Designing a nanobody against ribosomal protein L18e

The target was the 50S ribosomal protein L18e from the Asgard group: MIKPLKSTNPLKHDLLIKLWSTKRRSWRTVAKKLSKSKKESIRVNLSKINKLTKENDIIVVPGKILGDGNLDHKLTLAAFSFSETTRNKLLQNKIKILTIEELLESNPKGSKIKIIT

The starting nanobody, numbered sequentially like the target: QVQLVESGGGVVQPGRSLRLSCAASGSDFDDYAQGWYRQAPGKQRELVASIIIPLGVTNYADSVKGRFTISRDNSKNTMYLQMNSLKPEDTAVYYCYAVAPGPSRSPYGNLRYYWGQGTQVTVSS

The two are predicted to dock like this:
């Protein structure tokens, strides 16, 4: 069994391979946006997510979710990272949160995902 | 059948260059990830370089950054590793690999790795 890669971003590199290898337009779009440099990395506040989404939406943020604002409806939310306070806020509101890899595993075809940047 | 065949290894003096090739057959890997691992005597295999060509994403081991360059010729289904300024610690068997989706029940959740048989690179005076 091959050990994980020793690159400076081993988790991100492995995830990019998985997203790209699906050959699905939605997951490849997530891969492209997640592969951007740190300078161009995506950060999205809860307030923006709240404005752009409806109950039961499946949301992917290819970057970090920040804690400003709240969600007033239930949805499934996947991101590369959450701050600890943001994670706690979402769990208290009974929002289903996932890593992008977890969502990819359960929805490999990328059906009905909405990508927010 | 998927096959990967390395070539270009040899014995060279420190400071010299070698270019490794990895010819792929039986599948098209130009839209996925490919790369090189190496294994020195008594050590674990370690990543040397990898590339996801359509994304332009490369990774290199810190020990080879600035000296090694990974590239691909899609028309020949062949990947290369240009190794400049070779050092004795670069002595190892070099393996190419390619990555495709695995045949699991979750077809995109697992990766399948294909490996060549390896080519020896020896850097010594």

All structures and binding effects described here were computed, not measured.

The first variant, L111T in the binder's CDR3, ranked lower than the starting design. The leucine had rested against target I17 and K18, and with threonine there was no reliable model of the complex. A shorter, more polar side chain probably covered that patch less well.

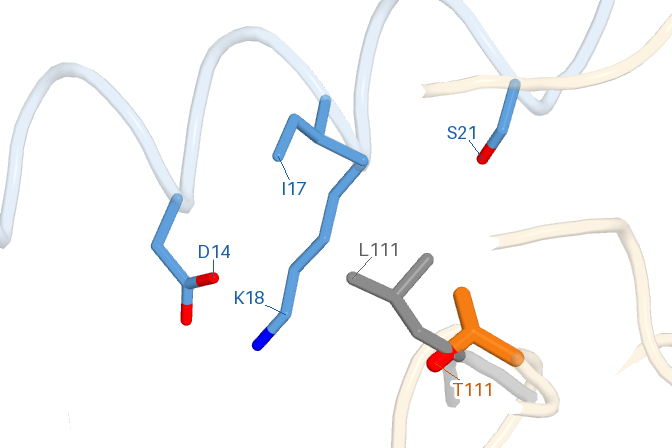
L111T laid onto the earlier pose near target D14, I17, K18 and S21, with the old side chain gray, the new one orange and target residues blue. Each close-up shows one of several predicted models, with close polar atoms joined by dashes; only those that persist from model to model count as bonds in the text.

L111A was also expected to hurt, and its binding pose was uncertain too. Alanine is nonpolar but tiny, so together with the threonine result it suggested that reaching target I17 and K18 took a side chain of some length.

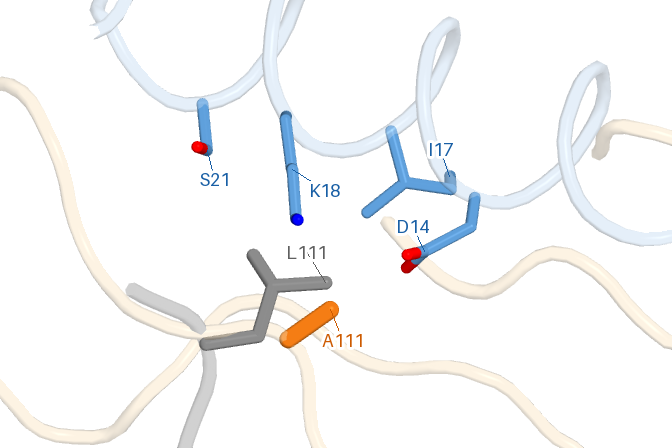
L111A beside target D14, I17, K18 and S21.

Combining I52G, P54D and L111F weakened predicted binding and left no dependable pose. In CDR2, I52 had touched target H13, L16 and I17, while P54 lay against target W20. Removing the first side chain, putting a charge on the second or enlarging residue 111 could each have been responsible.

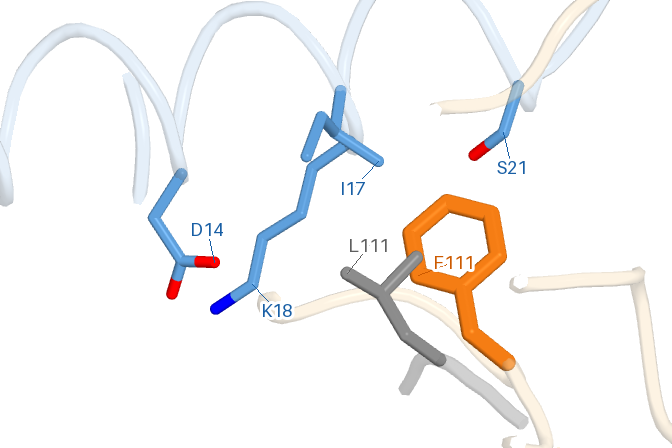
L111F laid onto the earlier pose, with target D14, I17, K18 and S21.

S50R, in CDR2, ranked lower. The small serine had formed a hydrogen bond with target H13, and the arginine variant could not be placed with confidence. Its long, charged side chain may not have fitted there.

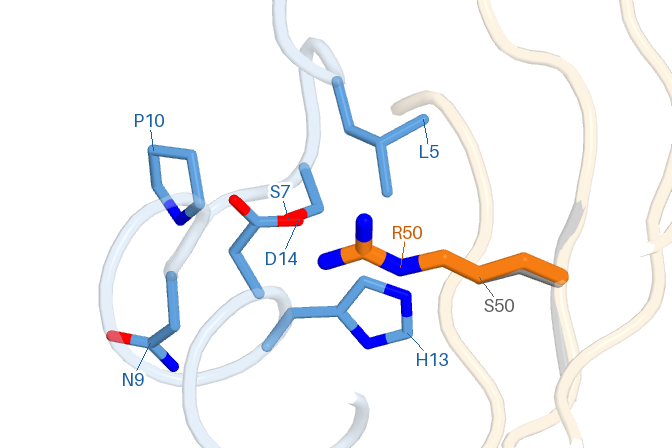
S50R laid onto the earlier pose among target S7, N9, P10, H13 and D14.

With Y108P in CDR3, predicted binding was stronger, making this the best design so far. The tyrosine had leaned on the target's own P108. The binder now shifted, and its new proline met target K18, L104 and E105. Proline restricts the backbone and may have favored a loop shape that suited this surface.

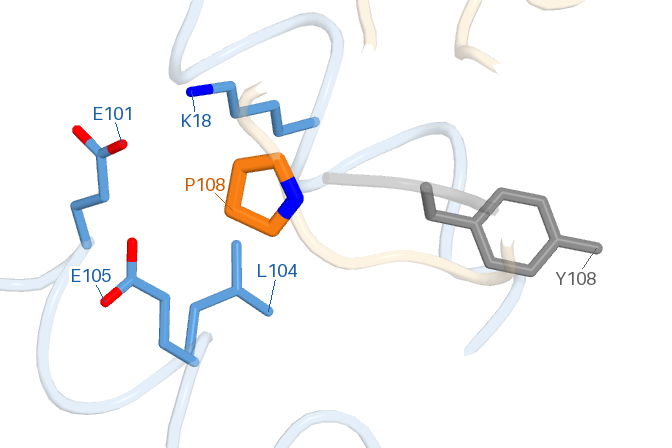
Y108P with target K18, E101, L104 and E105, the old binder laid onto the new pose.

Adding D31I, V57Y and P107G was expected to help, and all three were kept. In CDR2, V57 had only grazed target S35, whereas tyrosine spread across K12, H13, L16 and S35. In CDR1, D31I gave up a hydrogen bond to target W20 and a salt bridge to R28, with no lasting contact in return. Binder residue 107 had no stable contact before or after.

The pose moved again, bringing binder P108 against target T22 and binder L111 against I17. The tyrosine's broad ring was a plausible source of the gain, but no mutation here was tested alone.

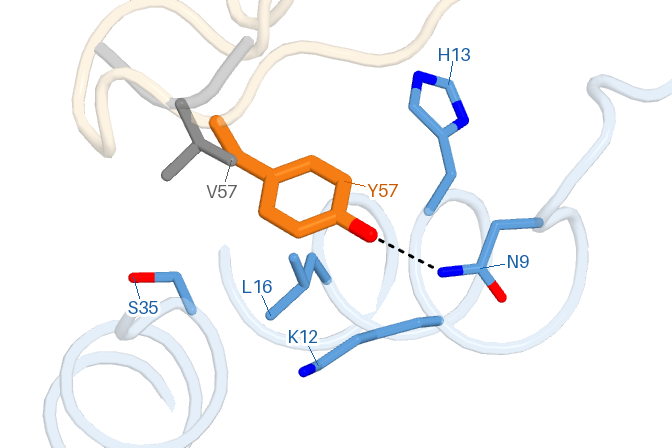
V57Y with target N9, K12, H13, L16 and S35.

L55M, in CDR2, ranked below the best design so far. Methionine touched the same target residues as leucine (L16, W20, A31, K32 and S35), and binder P108 even gained a backbone hydrogen bond to target S21. The contacts did not explain the loss, though branched, less flexible leucine may have fitted the pocket better.

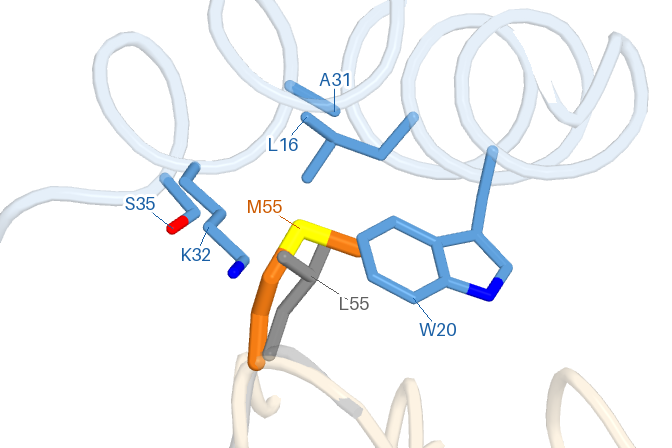
L55M among target L16, W20, A31, K32 and S35.

Predicted binding was much weaker with Y113R in CDR3. Neither side chain held a persistent contact, but the binder changed position. Its Y37, L55 and L111 lost touch with target L5, S35 and I17, respectively, while its D30 gained a salt bridge to K23 and L111 met S21. The harm seemed indirect, perhaps arising from a changed loop shape or added positive charge facing a lysine-rich target.

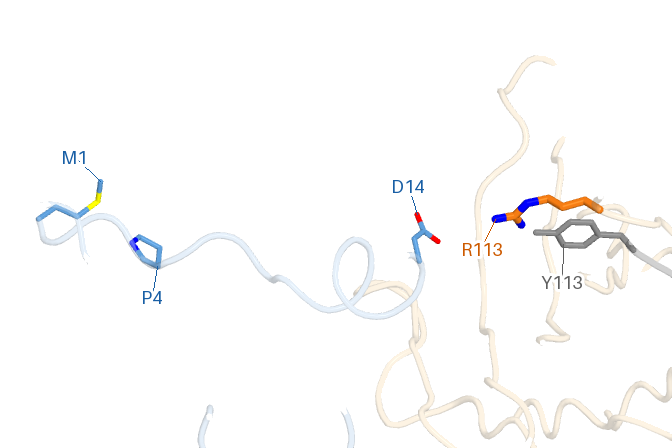
Y113R with target M1, P4 and D14.

The pair I52N and L55F ranked far lower, with no trustworthy pose. Asparagine put a polar group where isoleucine had covered target H13, L16 and I17, and phenylalanine put a rigid ring where leucine had nestled between L16, W20 and their neighbors. Either could have spoiled this largely nonpolar fit.

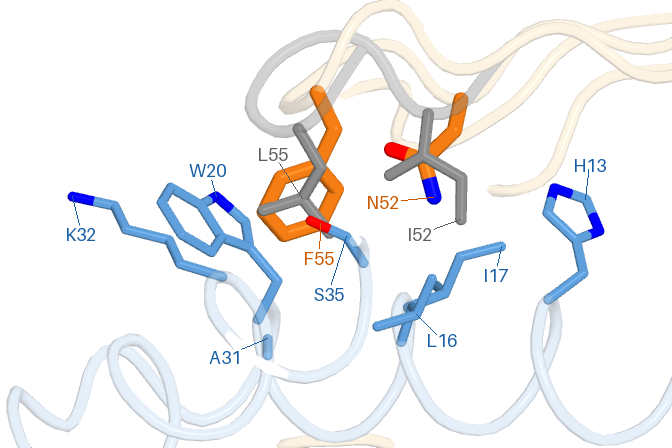
L55F and I52N with target H13, L16, I17, W20, A31, K32 and S35.

Together, Y32R, Y97F and G109Y were expected to hurt badly, and the complex could not be modelled reliably. Binder Y32 had lain against target W20 and S21, G109 had made a backbone hydrogen bond to S21, and Y97 had no regular partner. Trading a ring for a charge or crowding the glycine's position might have done the damage, but the effects could not be separated.

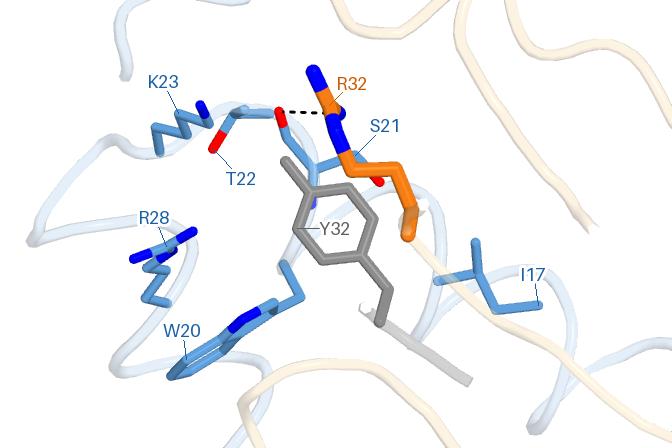
Y32R near target I17, W20, S21, K23 and R28.

L55E made predicted binding far weaker and left the pose unresolved. Although target K32 offered a positive charge nearby, leucine had also been touching L16, W20 and A31. Burying a carboxylate among those nonpolar groups would probably cost more than a salt bridge could repay.

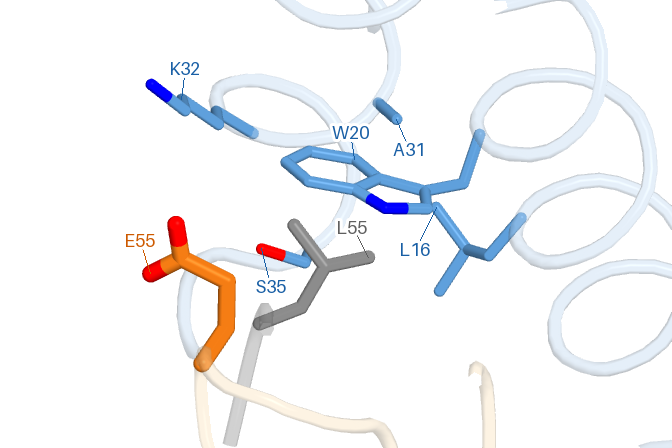
L55E laid onto the earlier pose, with target L16, W20, A31, K32 and S35.

P54A ranked higher and became the best design so far. Alanine sat against target W20 just as proline had, so the contacts offered no explanation. A freer backbone may have let CDR2 settle while keeping a small nonpolar group on the tryptophan.

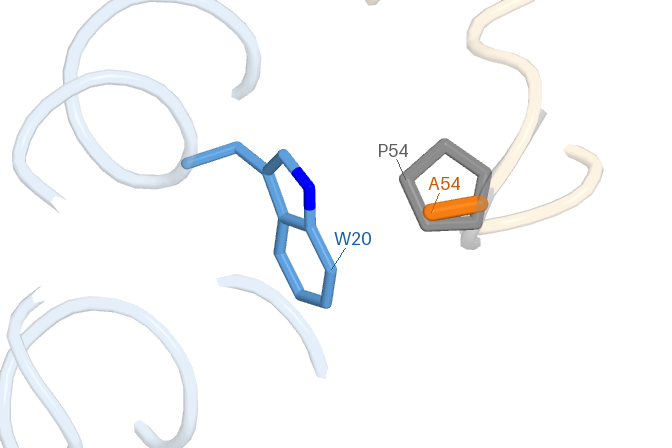
P54A beside target W20.

A variant carrying S50K and Y97F ranked much lower. Lysine still touched target H13 and formed a salt bridge with D14, but serine's hydrogen bond to H13 was gone, as was Y97's slight contact with that histidine. The pose shifted, and binder P108 parted from target P108. As with S50R, a long positive side chain may have been a poor fit, although Y97F could have contributed.

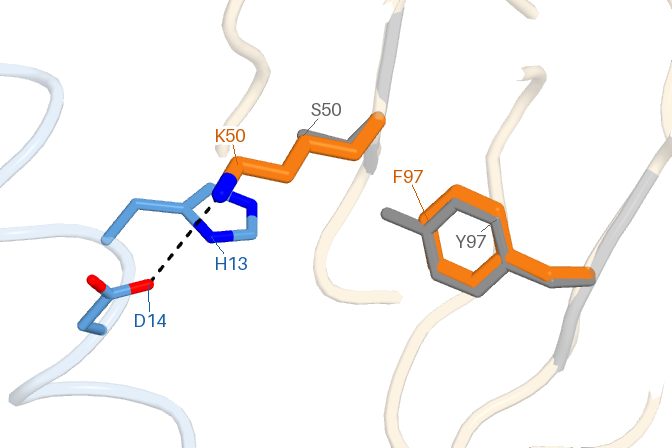
S50K and Y97F with target H13 and D14, the old binder laid onto the new pose.

Y32E, Y57S and N59S together gave far weaker predicted binding and no convincing pose. The binder lost the ring that lay on target W20 and S21 and the ring that spanned K12, H13, L16 and S35, whereas N59 had only brushed H13. Losing that aromatic coverage was the likeliest cause, though the individual shares were unknown.

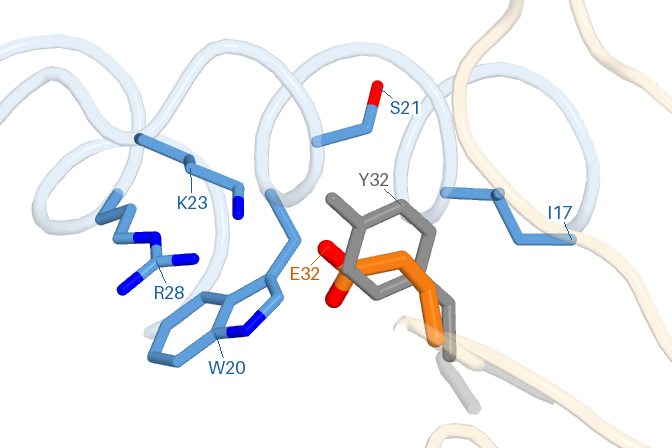
Y32E near target I17, W20, S21, K23 and R28.

I52V with S104G was expected to help, and both were kept. Valine preserved isoleucine's contacts with target H13, L16 and I17, while binder residue 104 had no consistent contact in either form. In CDR3, V99 gained contact with target I17, P108 with K18 and L111 with S21, though binder P108 left target P108. A smaller residue 52 or a more flexible CDR3 may have allowed this reseating.

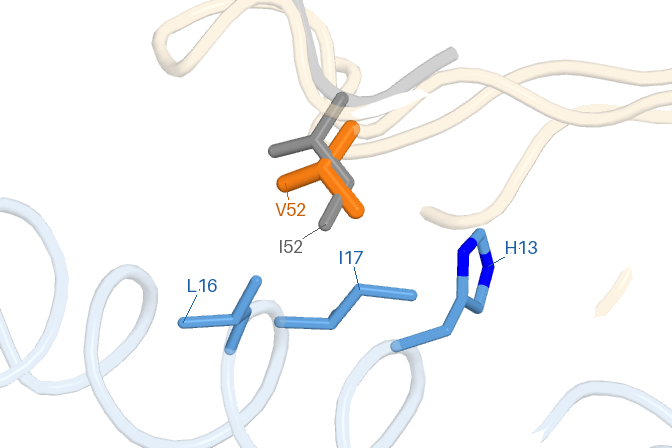
I52V with target H13, L16 and I17.

That variant was the best overall, ranking far above the start with a confidently predicted interface. It carried D31I, I52V, P54A, V57Y, S104G, P107G and Y108P.

Its sequence was: QVQLVESGGGVVQPGRSLRLSCAASGSDFDIYAQGWYRQAPGKQRELVASIVIALGYTNYADSVKGRFTISRDNSKNTMYLQMNSLKPEDTAVYYCYAVAPGPGRSGPGNLRYYWGQGTQVTVSS

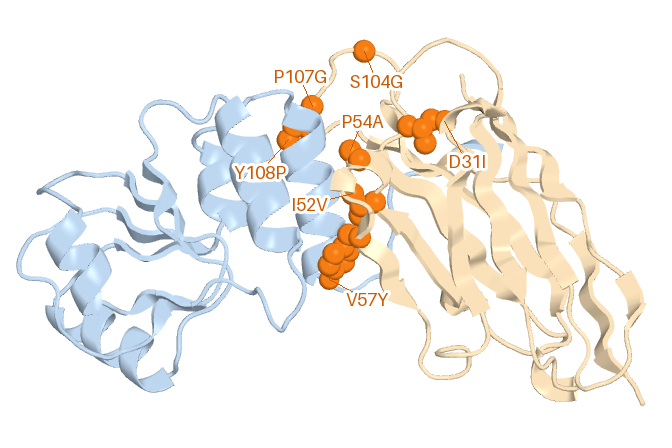
The final complex, with the target pale blue, the binder pale orange and side chains that differ from the start as orange spheres.

The predictions favored a binder that covered the target's helical stretch from K12 to S21, especially H13, L16, I17 and W20, with closely fitting nonpolar groups. CDR2 carried much of this, with a branched aliphatic residue at 52, alanine at 54, leucine at 55 and tyrosine at 57. Around it, the favored design had Y32 on target W20 and S21, a small hydrogen-bonding serine at 50 facing N9 and H13, proline at 108 on K18 and T22, leucine at 111 and tyrosine at 113. Support for the choices at 32, 52 and 57 came only from combined mutations.

The predictions disfavored shrinking L111, replacing L55 even with methionine, and introducing charge at binder positions 50, 55 or 113, and possibly at 32 and 54. New salt bridges did not rescue the variants that formed them, and one was given up in a variant that ranked higher. On this surface, the models appeared to value a close fit over extra charge pairs.